# Side-chain recognition between an antibody Fv and a response regulatory domain

The target, a response regulatory domain-containing protein: MTMHPPATVLVVEDEAFLLFAIADELREAGFDVLEATNADQAIRFLEARQDIAILFTDIDMPGSMDGLRLSAAVRDRWPPIKIIITSGKRQPAQDAMPSGGVFLPKPYAPVTVAATIHGLLAWRTPAVKDR

The starting Fv: VH: EVQLVESGGGLVQPGGSLRLSCAASGFKFSYYPMNWVRQAPGKGLEWVGQINVTPLGGTTHYAESVKGRFTISRDDSKNSLYLQMNSLKTEDTAVYYCARTDEHNPLIAYWGQGTTVTVSS VL: DIVMTQTPLSLSVTPGQPASISCKSSQSVVDFFGITLFNWVLQKPGQSPQRLIYEGSNRDSGVPDRFSGSGSGTDFTLKISRVEAEDVGVYYCMQGYDDYTFGQGTKLEIK

The site centred on the target's helix from Val111 to Ala122, the adjoining Trp123 and Arg124, and loops around His4 and Pro80. The heavy chain covered the helix, the light chain reached Pro80, and both approached His4 and Trp123.

All structures and binding outcomes here were computed, and none was measured. Numbering is sequential along each chain, and the parent is the best design preceding each step.

## 1. Light-chain I35V

Against the parent, I35V was a predicted tie and was not kept. Neither side chain made steady contact with the target from this CDR-L1 position, which probably made the missing methyl group unimportant.

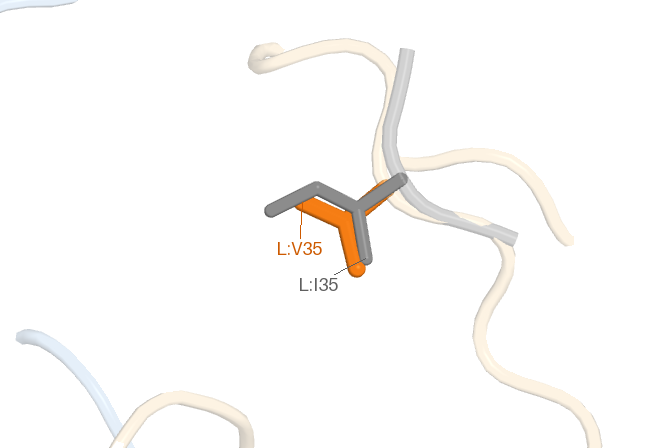
Light-chain I35V, with the parent laid onto the new pose, the old side chain gray and the new orange; target residues, blue in close-ups, are too distant to appear. Each close-up shows one of several predicted models, with close polar atoms joined by dashes; a bond that most other predictions lack is treated as absent in the text.

## 2. Light-chain G96A

With G96A, the Fv became a stronger predicted binder and the new parent. Neither residue touched the target steadily from CDR-L3, so any benefit was presumably indirect, perhaps through a stiffer loop. Elsewhere, heavy-chain Asn52 replaced light-chain Asp99 and Tyr100 as a partner of the target's Trp123, and heavy-chain Asp102 gained a hydrogen bond to the target's Thr2.

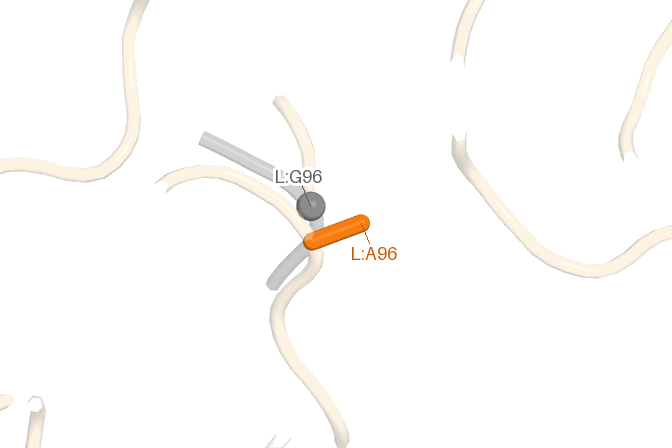
Light-chain G96A, with no target residue near enough to draw.

## 3. Heavy-chain P33V and H104Y

Together, P33V and H104Y produced tighter predicted binding, and both were carried forward. In CDR-H1, proline had rested on the target's Gly119 and Ala122, whereas valine met Ala122 and Trp123.

In CDR-H3, histidine had lain against the target's Ala7, Phe31 and Leu121, hydrogen-bonding to the Ala7 backbone. Tyrosine kept that packing, added His4, Pro6 and His118, and bonded instead to the Gly30 backbone. Its larger ring plausibly filled the pocket better, although the pairing prevented crediting either substitution alone.

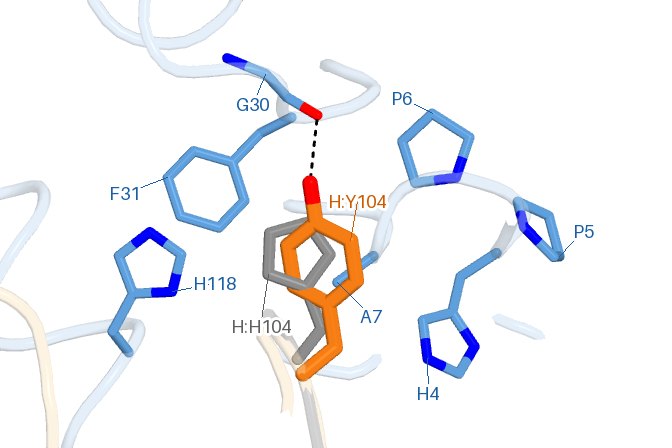
Heavy-chain H104Y among the target's His4, Pro6, Ala7, Gly30, Phe31 and His118.

## 4. Heavy-chain N105L

Between N105L and the parent, the predicted advantage lay heavily with the parent. Asparagine had only grazed the target's His4, Leu121 and Ala122. Leucine pressed on His4, but heavy-chain Thr101 lost the target's Ala122 and light-chain Phe33 lost its Ala53. The bulkier, nonpolar side chain may have unsettled CDR-H3.

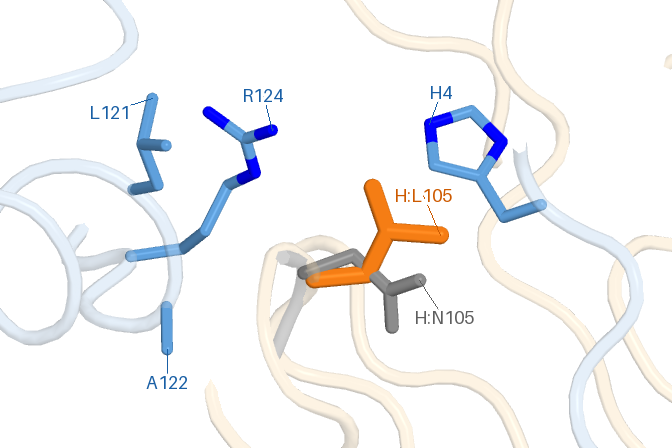
Heavy-chain N105L beside the target's His4, Leu121, Ala122 and Arg124.

## 5. Heavy-chain D102T and N105P

Introducing D102T and N105P left a far weaker predicted binder, and both were dropped. Aspartate had hydrogen-bonded to the target's Thr2 and His4, while threonine held no steady contact. Proline leaned on His4, and neighbouring heavy-chain Tyr104 lost the target's Pro6 and Gly30. Lost polar bonds, a constrained backbone or both could have been responsible.

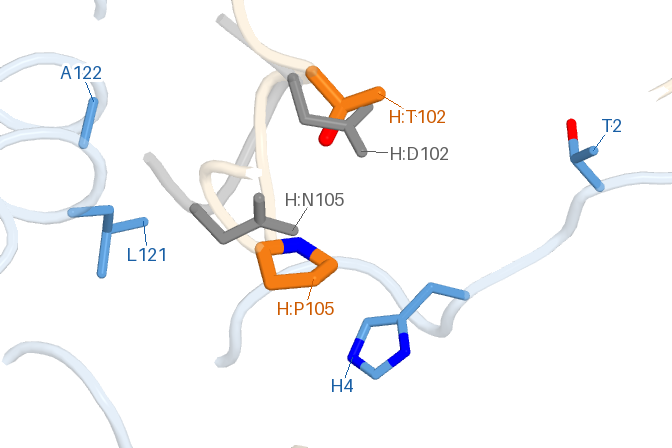
Heavy-chain D102T and N105P with the target's Thr2, His4, Leu121 and Ala122.

## 6. Heavy-chain V33L

V33L gave much weaker computed binding, so valine stayed. Leucine retained the target's Ala122 and Trp123 and added Gly119, yet heavy-chain Thr101 and light-chain Phe33 lost the same contacts as in step 4. A longer side chain may have wedged the surfaces apart.

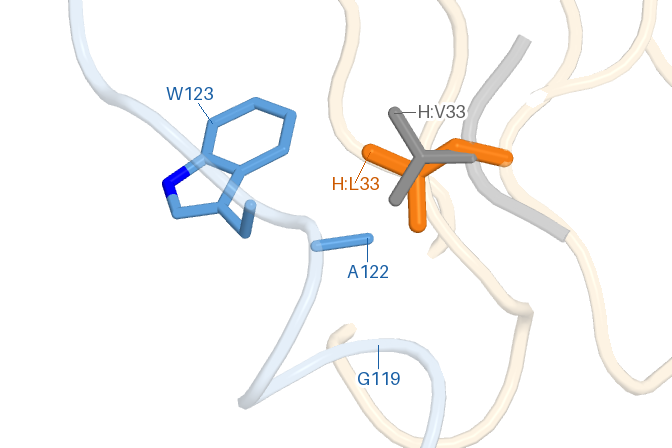
Heavy-chain V33L against the target's Gly119, Ala122 and Trp123.

## 7. Heavy-chain Y104A

Set against Y104A, the parent had the predicted advantage and was retained. Alanine merely brushed the target's Ala7 and Leu121, giving up the ring's broad packing and the Gly30 hydrogen bond. The pocket was probably left underfilled.

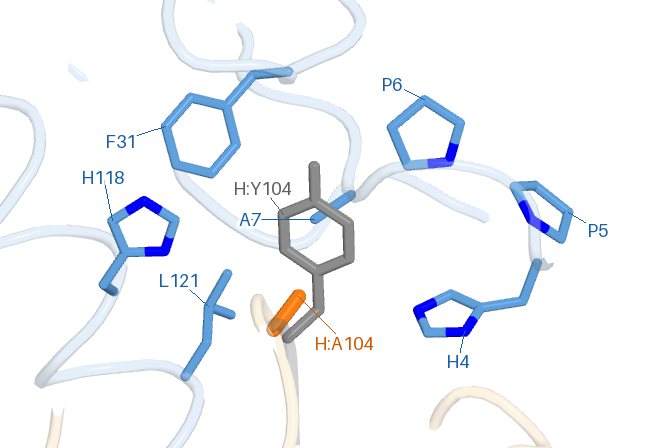
Heavy-chain Y104A with the target's His4, Pro6, Ala7, Phe31, His118 and Leu121.

## 8. Heavy-chain Y104H and light-chain D31N

With Y104H and D31N, the Fv ended up a weaker predicted binder, and neither was kept. Histidine held the target's Ala7, Phe31 and Leu121 but none of tyrosine's other partners. Neutral asparagine forfeited a salt bridge to the target's Arg124, which paired with light-chain Asp99 instead. The cost could not be divided between the substitutions.

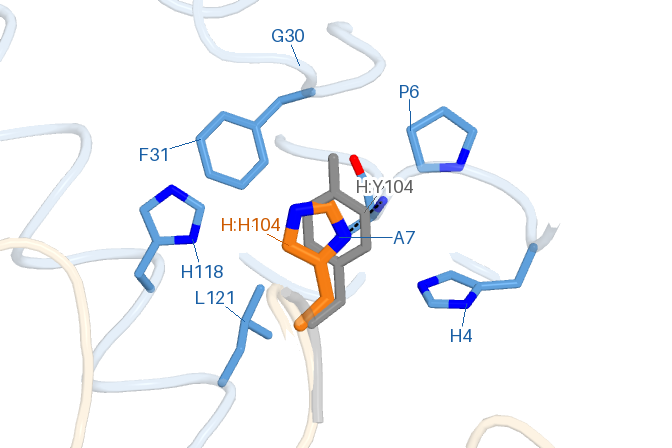
Heavy-chain Y104H among the target's His4, Ala7, Gly30, Phe31, His118 and Leu121.

## 9. Light-chain F32D

F32D produced tighter modelled binding and became part of the parent. Aspartate lay against the target's Pro80 just as phenylalanine had, so the contacts did not explain the gain. A small charged group may have suited this CDR-L1 position better, but no new salt bridge appeared.

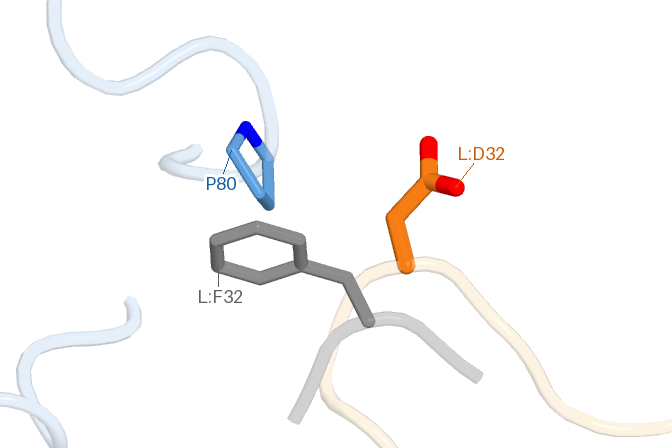
Light-chain F32D beside the target's Pro80.

## 10. Heavy-chain N52D and light-chain F33K

The pair N52D and F33K fell far behind the parent in predicted binding and was discarded. Aspartate preserved asparagine's contact with the target's Trp123. Phenylalanine had spanned the target's Ala53, Pro80, Ile81, Lys82 and Leu121, of which lysine kept only Pro80, and heavy-chain Tyr104 also lost its hydrogen bond. Lysine probably suited this largely nonpolar patch poorly, though a new charge beside Trp123 may have contributed.

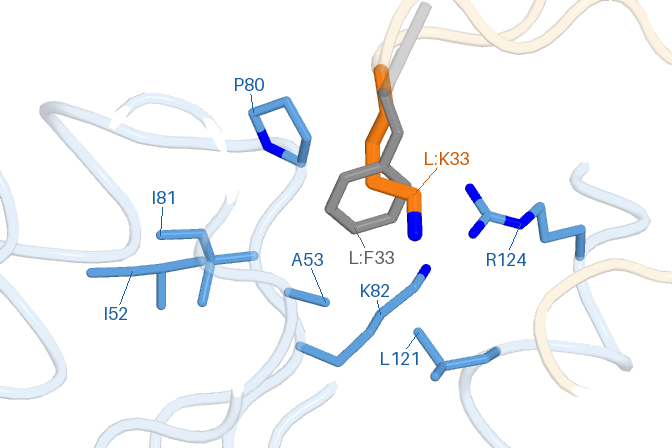
Light-chain F33K with the target's Ala53, Pro80, Ile81, Lys82 and Leu121.

## 11. Heavy-chain S30N

Carrying S30N, the Fv was predicted to bind much like the parent, which stood. Serine had skimmed the target's Ala115, and asparagine added only a glancing touch on Val111, consistent with a position at the rim.

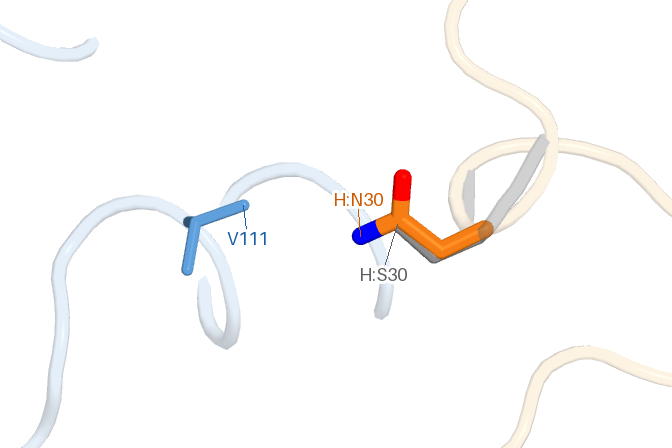
Heavy-chain S30N near the target's Val111.

## 12. Heavy-chain Y31F

Y31F left computed binding essentially unaltered and was not adopted. Phenylalanine lost the target's Val111 but still covered Ala114, Ala115 and His118, suggesting that the hydroxyl added little to the ring's fit on the helix.

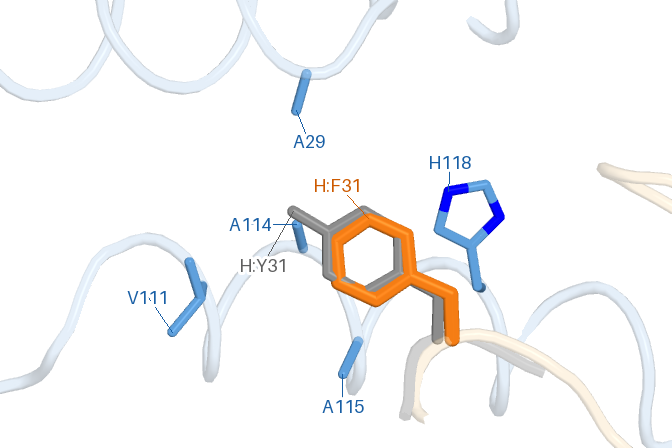
Heavy-chain Y31F with the target's Val111, Ala114, Ala115 and His118.

## 13. Heavy-chain S30T

S30T against the parent was a predicted draw, and serine remained. Threonine only skirted the target's Val111 and Ala115, apparently too loosely for its extra methyl group to matter.

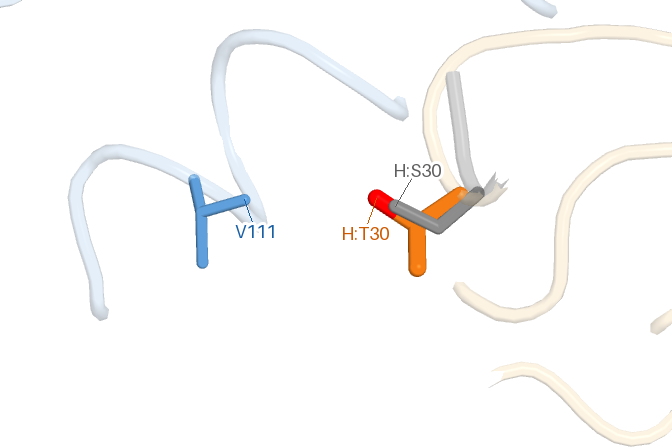
Heavy-chain S30T near the target's Val111.

## 14. Heavy-chain Y104I

Substituting Y104I made a weaker predicted binder, so tyrosine stayed. Isoleucine kept only the target's His4 and Leu121, although its backbone gained a hydrogen bond to Arg124. Hydrophobicity alone seemed unable to replace tyrosine's flat ring, reach and hydroxyl.

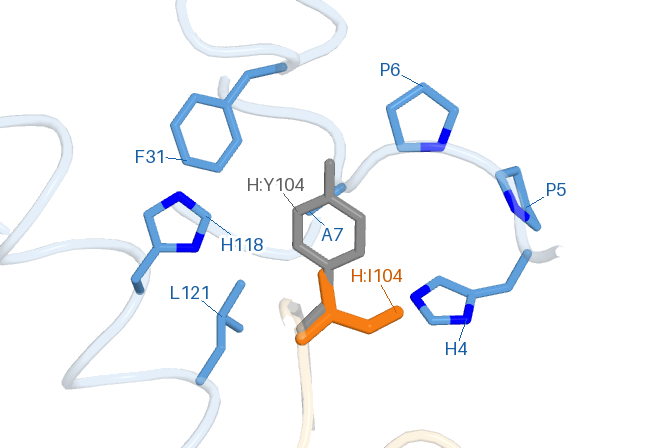
Heavy-chain Y104I among the target's His4, Pro6, Ala7, Phe31, His118 and Leu121.

## 15. Heavy-chain T59I and light-chain Y54F

T59I with Y54F yielded about the same predicted binding, and neither was carried forward. Isoleucine, like threonine, scarcely reached the target's Trp123. In the light-chain framework, phenylalanine gave up tyrosine's packing and hydrogen bond at the target's Met3 and settled against His4. That bond was apparently dispensable or compensated.

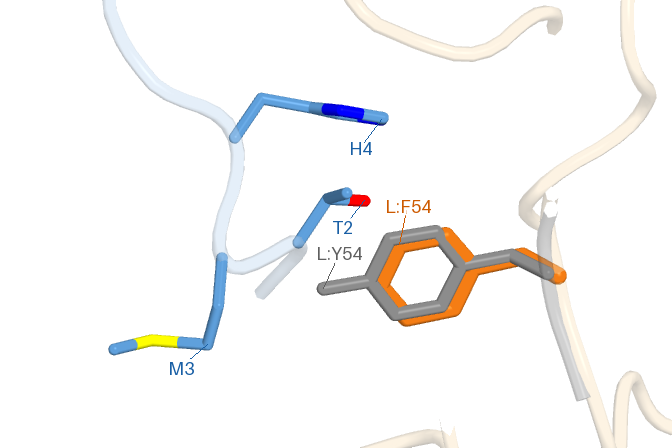
Light-chain Y54F beside the target's Thr2, Met3 and His4.

## 16. Heavy-chain S30R

S30R and the parent came out about level in predicted binding, and the parent stood. Arginine reached further than serine and lay against the target's Val111, but this peripheral contact seemed to be worth little.

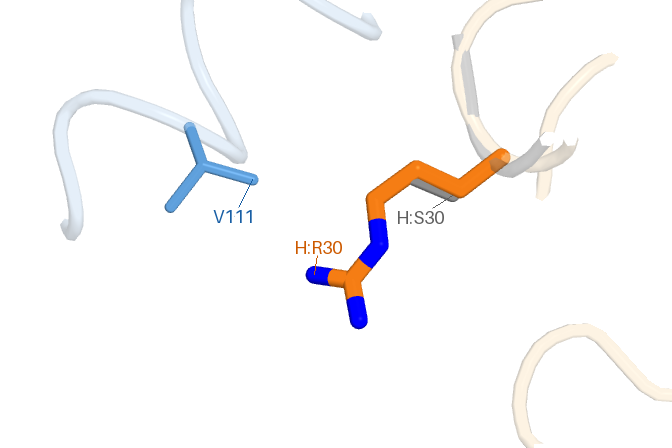
Heavy-chain S30R beside the target's Val111.

## 17. Heavy-chain Q50W

With Q50W, the Fv became a far weaker predicted binder, and glutamine was retained. Glutamine had supported the target's Trp123 from CDR-H2. Tryptophan made no steady target contact, and heavy-chain His61 lost Trp123 as well, suggesting that the bulky indole disrupted the cradle around that residue.

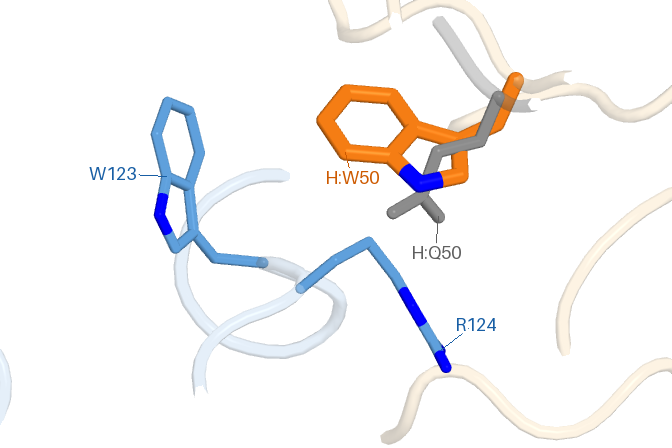
Heavy-chain Q50W with the target's Trp123 and Arg124.

## The best design and what the target favored

The best design combined heavy-chain P33V and H104Y with light-chain F32D and G96A. Its interface was modelled with confidence, and its predicted binding far surpassed that of the start.

Its sequence: VH: EVQLVESGGGLVQPGGSLRLSCAASGFKFSYYVMNWVRQAPGKGLEWVGQINVTPLGGTTHYAESVKGRFTISRDDSKNSLYLQMNSLKTEDTAVYYCARTDEYNPLIAYWGQGTTVTVSS VL: DIVMTQTPLSLSVTPGQPASISCKSSQSVVDDFGITLFNWVLQKPGQSPQRLIYEGSNRDSGVPDRFSGSGSGTDFTLKISRVEAEDVGVYYCMQAYDDYTFGQGTKLEIK

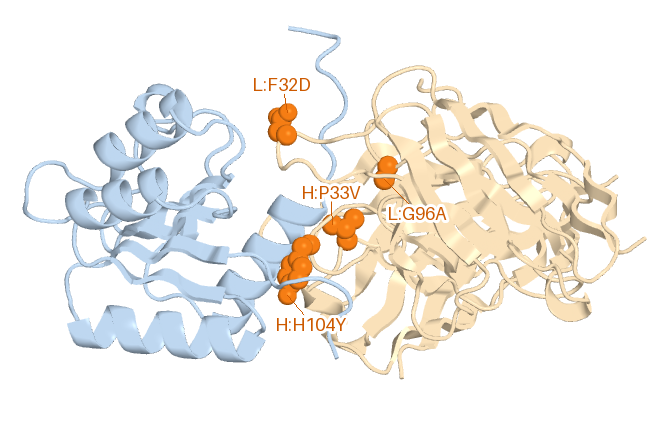
The final complex, with the target pale blue, the Fv pale orange and side chains that differ from the start as orange spheres.

The predictions favored a large aromatic side chain with a hydrogen-bonding tip at heavy-chain 104, where tyrosine lay among the target's His4, Phe31, His118 and Leu121. Around the target's Ala122 and Trp123 they favored modest size: heavy-chain Val33, Gln50 and Asn105 each fared far better than a bulkier replacement.

Heavy-chain Asp102, bonded to the target's His4, and light-chain Phe33, spread over the patch around the target's Ile81, also appeared worth keeping, although both were varied only in pairs. On the target's helix, either tyrosine or phenylalanine served at heavy-chain 31, while heavy-chain Val53, Pro55 and Leu56 supplied nonpolar packing that went untested. Heavy-chain 30 tolerated every residue tried.

The predictions thus argued against shrinking the pocket-filling tyrosine or crowding the end of the helix and, less certainly, against placing charge on the Ile81 patch or removing the aspartate that held His4.